Client: The target is the transcription antitermination protein NusB from Amylolactobacillus.

Target sequence: MNQHEVRRFALQVIFLLNQNQELTAQSAIQQVKNTTDFDQETPEYATYLVNGVEEKRADLRQSIAQYLKQGWKIERINKIDLSILELAIFEIQNSESIPKIAAVDEALNLAGEFSDDVSKAFINGILSNFVSK

Starting minibinder: NKEEDIEEIFEEKPEEMSAKDLEVLAVMIVEKRVRKRGGSEEELKKLKKELKKEMRENLGDSEEAYKKMQRILQAVQ

Predicted starting complex, target first:
Amino acid sequence: MNQHEVRRFALQVIFLLNQNQELTAQSAIQQVKNTTDFDQETPEYATYLVNGVEEKRADLRQSIAQYLKQGWKIERINKIDLSILELAIFEIQNSESIPKIAAVDEALNLAGEFSDDVSKAFINGILSNFVSK
Amino acid sequence: NKEEDIEEIFEEKPEEMSAKDLEVLAVMIVEKRVRKRGGSEEELKKLKKELKKEMRENLGDSEEAYKKMQRILQAVQ
Repeated sequence: MNQHEVRRFALQVIFLLNQNQELTAQSAIQQVKNTTDFDQETPEYATYLVNGVEEKRADLRQSIAQYLKQGWKIERINKIDLSILELAIFEIQNSESIPKIAAVDEALNLAGEFSDDVSKAFINGILSNFVSK
Repeated sequence: NKEEDIEEIFEEKPEEMSAKDLEVLAVMIVEKRVRKRGGSEEELKKLKKELKKEMRENLGDSEEAYKKMQRILQAVQ
């Protein structure tokens, strides 16, 4: 899997975990593997992203909530958009090998595939706060 | 039920999901079903495009979105 495919895989896992609280990370990973031709072991980086987001979910959501417009609640964000934000912010804050701009670009690519143009603008607006000084 | 598959998630809580999240889940189900029956990448791309096009018309109506997704999923049983 290339880097885009790894992030795409991780996103789908994170989405399922956000959608159904009764799933374990291992079960969600297997469900996403069932949607692919991937017959090899899950890449370490995908596991790192999934486990990292799951471990830091409360902190990630608190960080996202700080930048929501007045009157918006995190519970009203589409789970797919929330998952893209969680993945990108985790990578920006915790991965030493990935440029922050690359993480933002990948998040926008994922939003283009899994969501829509309104969500891309929203995600870009939130993520700009995590790559500026 | 220790572990639920994506089809059970889709069927149990459609009213609790946004139209966008239902679409994402339906695309995953299409991917799973097409793969299991040995379908081609061309068939998969065509079905995903059809799903997204029909869902665009119902983004604010989760009930209508769910009905359209069920119709498309039946076509790939």

Consultant: Every structure and every effect on binding here comes from computation, with nothing measured.

Client: The first step changes the binder's L to N at position 25 and K to T at position 52. L25 grazes target F15 and L16, while K52 hydrogen-bonds to the backbone of target E113. What happens?

Consultant: The pair ranks far worse than the start, which remains the reference. N25 contacts target F15 and hydrogen-bonds to Q19, but T52 makes no steady contact. Shortening the lysine or putting a polar group beside a hydrophobic patch could each be costly.

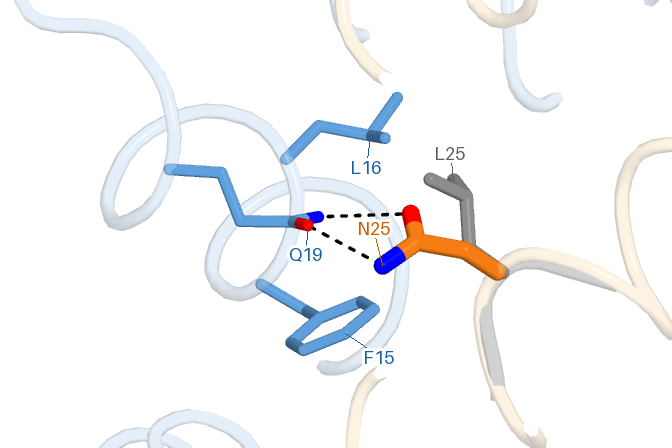
L to N at position 25 near target F15, L16 and Q19, with the old side chain gray, the new one orange and target residues blue. These views use one predicted model apiece and draw its polar contacts as dashes; only those that persist from model to model count as bonds in the text.

Client: What about D to P at position 21 with E to Q at position 31? Binder D21 rests against target F15, N78 and K79 and hydrogen-bonds to the backbone of K79 and I80. Binder E31 touches target T35 and forms a salt bridge with R8.

Consultant: This is predicted to impair binding severely, and no reliable pose emerges. Proline cannot supply aspartate's side-chain hydrogen bonds and may distort helix 2, while glutamine lacks the charge for a salt bridge.

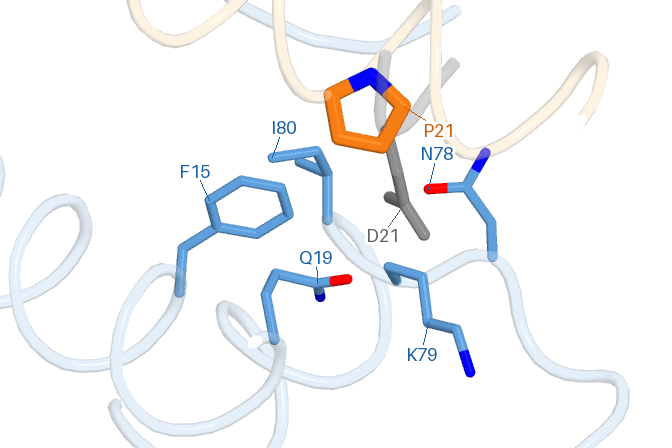
D to P at position 21, with target F15, N78, K79 and I80.

Client: Next come D to T at position 5 and I to Q at position 9. D5 brushes target Q31, and I9 lies against target N20.

Consultant: That ranks better and becomes the reference. T5 still brushes target Q31, and Q9 lightly touches L16, Q19, N20 and L23. Binder E4 no longer sits close to target E22, which may ease repulsion, but the contacts offer no clear explanation.

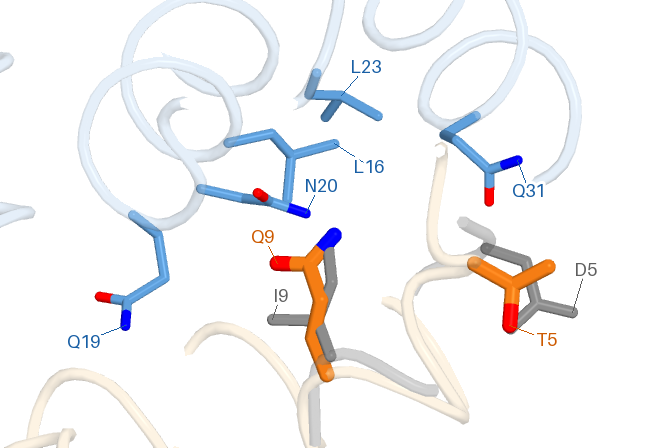
I to Q at position 9 and D to T at position 5, with target L16, Q19, N20 and Q31.

Client: And N to H at position 1 with D to T at position 21? N1 skims target E22, and D21 has those backbone hydrogen bonds.

Consultant: The result ranks far worse. H1 has no steady partner. T21 packs against target F15 and Q19 without the backbone bonds, and binder S18 loses its hydrogen bond to target N78. Threonine probably cannot replace the carboxylate as an anchor.

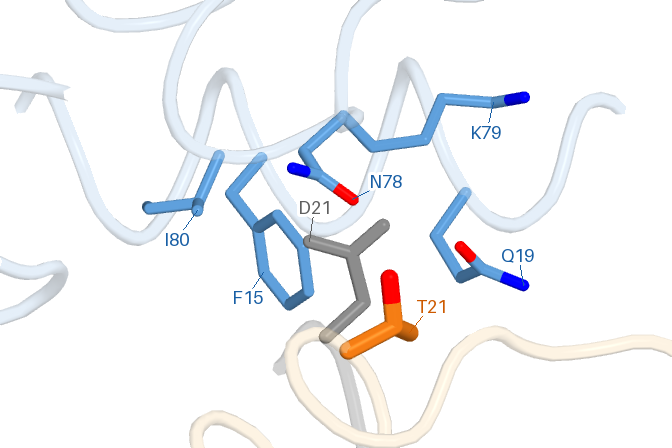
D to T at position 21 among target F15, Q19, K79 and I80.

Client: How about D to S at position 21 with R to E at position 35? Besides D21's contacts, this involves binder R35, which hydrogen-bonds to the target's T35 backbone, touches T36 and pairs with D37.

Consultant: Predicted binding is heavily impaired, with the binder's placement uncertain. Serine may be too short for the backbone bonds, and glutamate would face target D37 with a like charge.

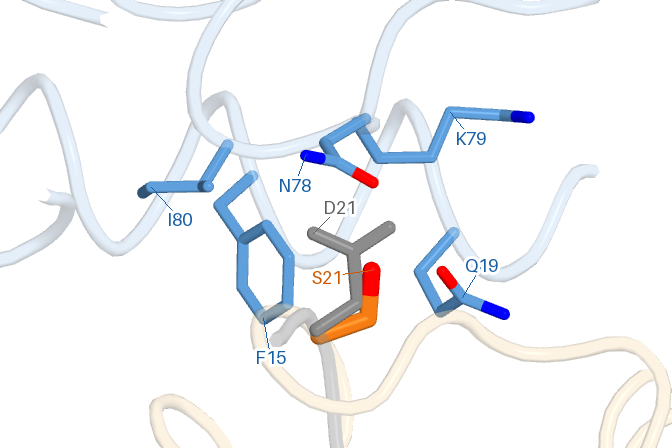
D to S at position 21, overlaid on the reference pose beside target N78, K79 and I80.

Client: Then L to R at position 25 and E to L at position 31? L25 now packs against target F15, and E31 pairs with target R8.

Consultant: These rank far worse, without a dependable pose. Leucine cannot form the salt bridge, and arginine plausibly suits the aromatic patch poorly. Either could be responsible.

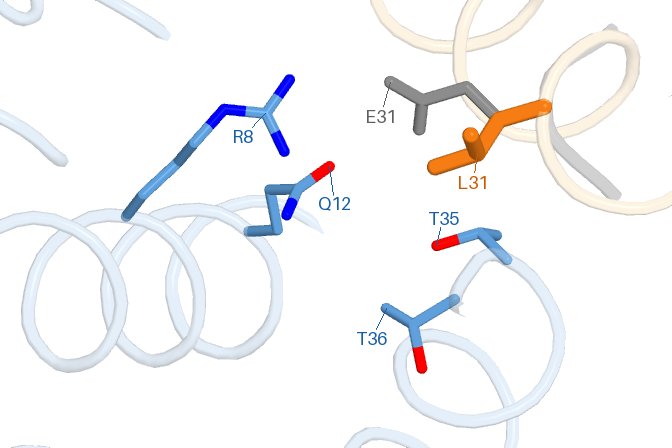
E to L at position 31, overlaid on the reference pose near target R8, Q12 and T35.

Client: Take E to R at position 16 and K to E at position 32. E16 has no consistent target contact, while K32 lies along target N34 and T35.

Consultant: The two charge reversals are predicted to impair binding greatly, and the pose is unresolved. Glutamate may be unwelcome near the target's acidic D37 loop, though position 16 could matter too.

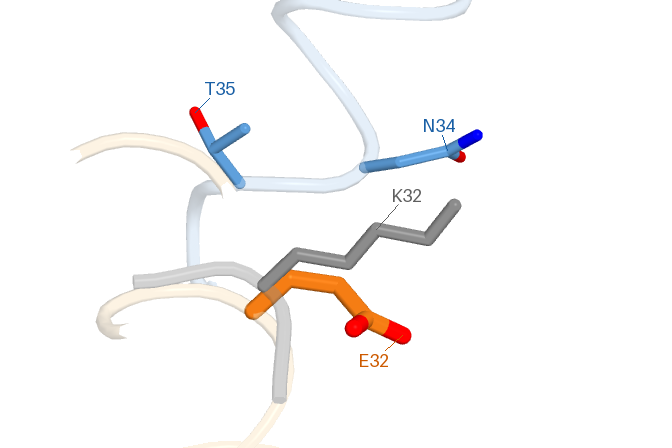
K to E at position 32, overlaid on the reference pose by target N34 and T35.

Client: What of K to Y at position 2 and K to R at position 32? K2 only grazes target E22, and K32 has the same two neighbors.

Consultant: This also ranks far worse. Y2 still grazes target E22, R32 keeps T35 but loses N34, and binder E3 loses its hydrogen bond to target S27. Retaining the charge at position 32 does not protect this pair, and such small contact changes hardly explain the drop.

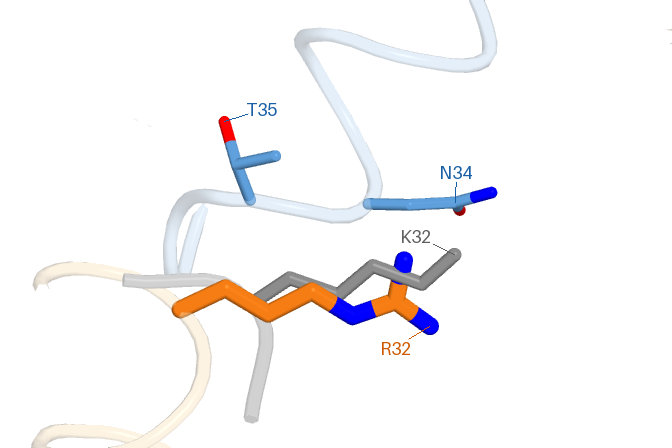
K to R at position 32 beside target N34 and T35.

Client: Consider T to Q at position 5 and I to L at position 6. T5 brushes target Q31, while I6 packs against target L16 and hydrogen-bonds to Q31 through its backbone.

Consultant: The variant ranks far worse. Both new residues pack against target Q31, and L6 keeps L16, but the backbone bond disappears, as does binder E3's bond to target S27. The altered side chains may shift the binder's N-terminal segment.

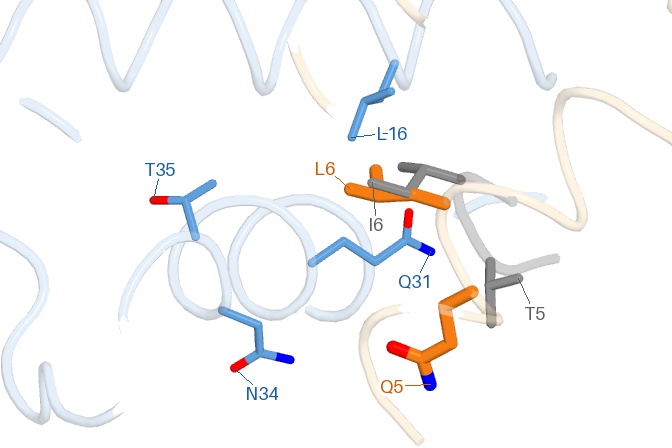
I to L at position 6 and T to Q at position 5, with target L16 and Q31.

Client: And K to M at position 20 with M to H at position 28? K20 touches target N78 and I80, hydrogen-bonds to S115 and pairs with D116. M28 lies against target L16 and T35.

Consultant: They are predicted to impair binding sharply, leaving no trustworthy pose. Methionine lacks lysine's charged tip, and histidine is a stiffer, more polar partner for target L16, so both are plausible causes.

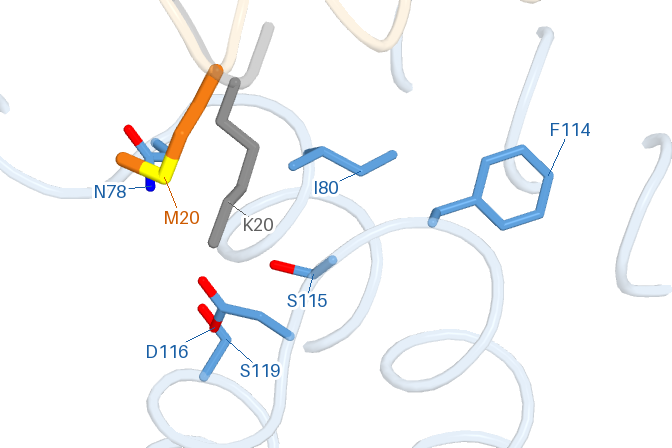
K to M at position 20, overlaid on the reference pose with target N78, I80, S115 and D116.

Client: What about K to R at position 2 and E to L at position 4? K2 skims target E22, and E4 skims target N20 and L23.

Consultant: Together they are predicted to improve binding, giving a new reference. R2 lightly touches target N20 and E22, and L4's backbone hydrogen-bonds to Q31. Binder E3 gains packing on target L23, and binder M28 on F15. Removing an acid near target E22 may help this end settle.

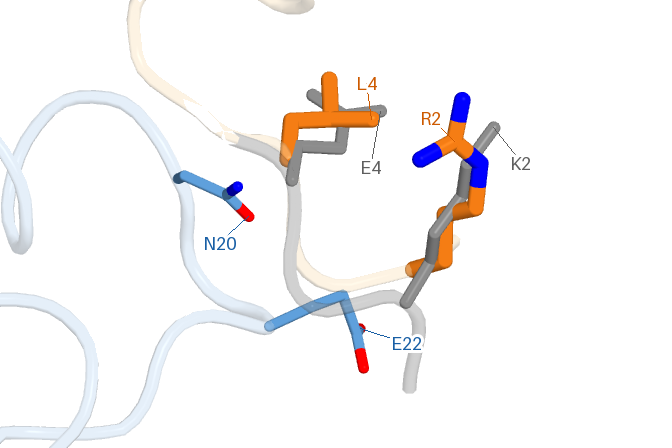
E to L at position 4 and K to R at position 2, near target N20 and E22.

Client: Next, K to F at position 20 and V to L at position 24? K20 now contacts target N78, I80 and S115, and V24 sits against target F15 and I80.

Consultant: That ranks far worse, and no convincing pose is found. Two bulkier side chains a helical turn apart may crowd this site, and position 20 again loses its charge.

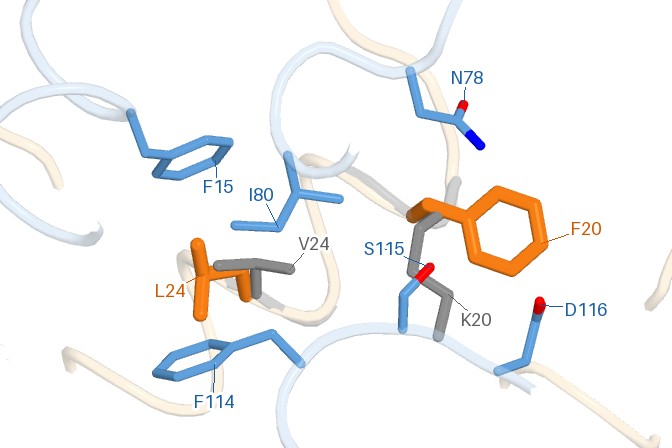
K to F at position 20 and V to L at position 24, overlaid on the reference pose with target F15, I80, F114 and D116.

Client: How do M to S at position 17 and E to H at position 23 fare? M17 packs against target Q19, and E23 has no stable target contact.

Consultant: They rank better and are carried forward as the reference. S17 only grazes target Q19, but H23 packs against F114 and hydrogen-bonds to its backbone. Binder V24 also reaches target F114, and binder L4 and Q9 reach N20, although K20 and M28 lose some packing. Histidine's ring and polar nitrogen seem well suited here, but the pairing prevents sole credit.

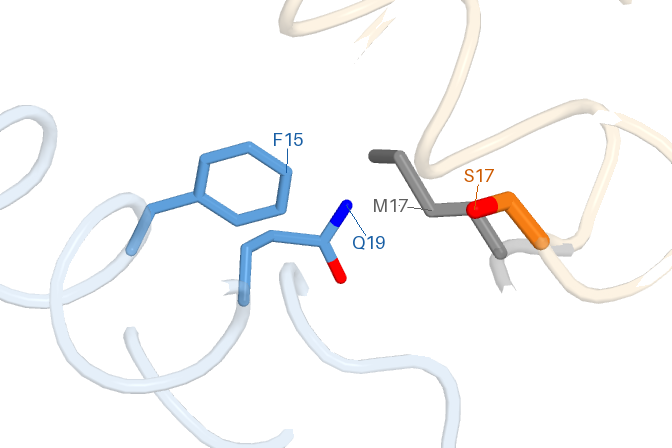
M to S at position 17 near target F15 and Q19.

Client: And E to M at position 3 with L to S at position 25? E3 touches target L23 and hydrogen-bonds to S27, while L25 packs against target F15.

Consultant: The combination ranks worse. M3 touches target L23 and S27 without the hydrogen bond, and S25 trades F15 packing for a bond to Q19. As with asparagine at position 25, that new bond apparently does not offset the pair's losses.

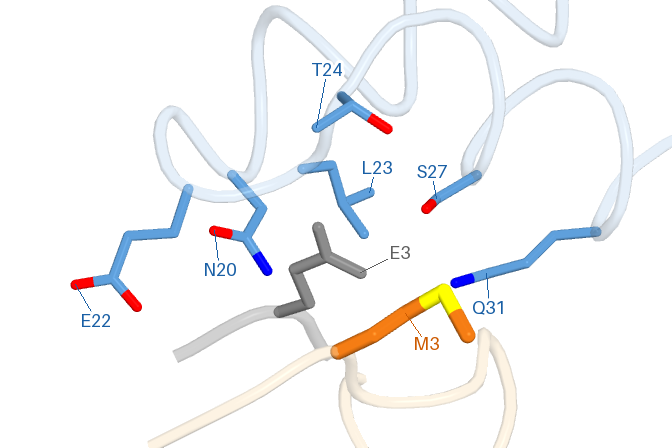
E to M at position 3, with target L23, T24 and S27.

Client: What about M to R at position 55 and M to V at position 69? M55 brushes target S115 and D116, and M69 makes no steady target contact.

Consultant: These swaps are predicted to impair binding. V69 stays out of contact. R55 hydrogen-bonds to the backbone of target F114 and S115, and binder K20 gains contacts, including a salt bridge with target D81. However, binder H23 loses its hold on target F114, suggesting that arginine competes for the same spot.

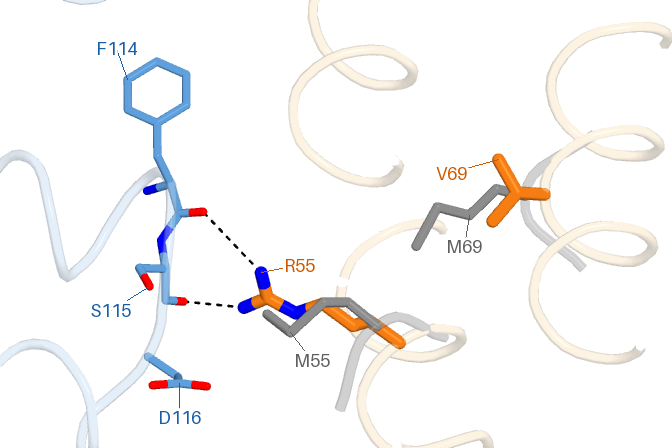
M to R at position 55 and M to V at position 69, with target F114, S115 and D116.

Client: Take R to K at position 35 and M to I at position 55. R35 bonds to the target's T35 backbone and touches T36 and D37, and M55 has its light contacts with target S115 and D116.

Consultant: This ranks worse. K35 merely grazes target D37, and I55 makes no steady contact. Lysine keeps the charge but probably lacks arginine's reach and broad hydrogen-bonding group, though isoleucine may share the blame.

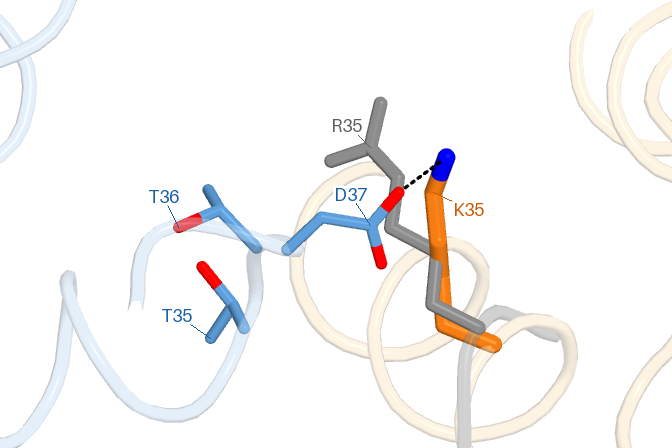
R to K at position 35 beside target T35, T36 and D37.

Client: Which design comes out best?

Consultant: The reference from step 13, which ranks far better than the start and has a confidently predicted interface. It carries R2, L4, T5, Q9, S17 and H23.

Final sequence: NRELTIEEQFEEKPEESSAKDLHVLAVMIVEKRVRKRGGSEEELKKLKKELKKEMRENLGDSEEAYKKMQRILQAVQ

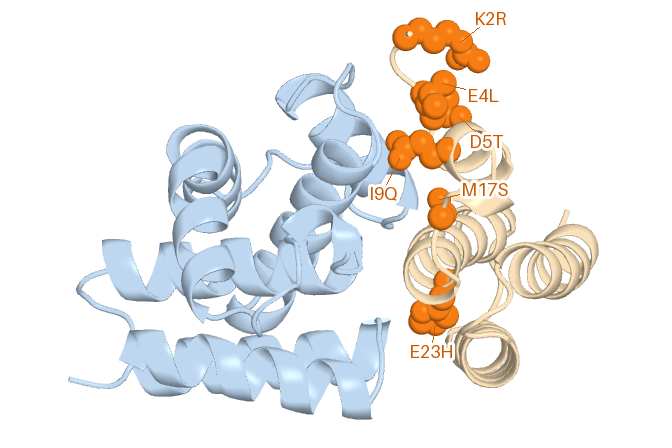
The final complex, with the target pale blue, the binder pale orange and side chains differing from the start as orange spheres.

Client: What does this target want from a binder?

Consultant: Every step pairs two swaps, so single-position preferences are inferences. The predictions favor a helix 2 with compact V24 and hydrophobic L25 and M28 covering target F15, L16, I80 and F114. Around these, they favor precise polar partners: aspartate at 21 for the target's K79 and I80 backbone, lysine at 20 for D116, histidine at 23 for F114, glutamate at 31 for R8, lysine at 32 along T35, and arginine at 35 for the T35 to D37 stretch.

Outside that helix, they favor binder E3 bonding to target S27, uncharged residues at 4 and 5, I6 against target L16, and K52 reaching the target's E113 backbone. They disfavor replacing binder D21, enlarging positions 20 and 24 together, making 25 polar, placing acids at 32 or 35, and adding contacts that displace H23.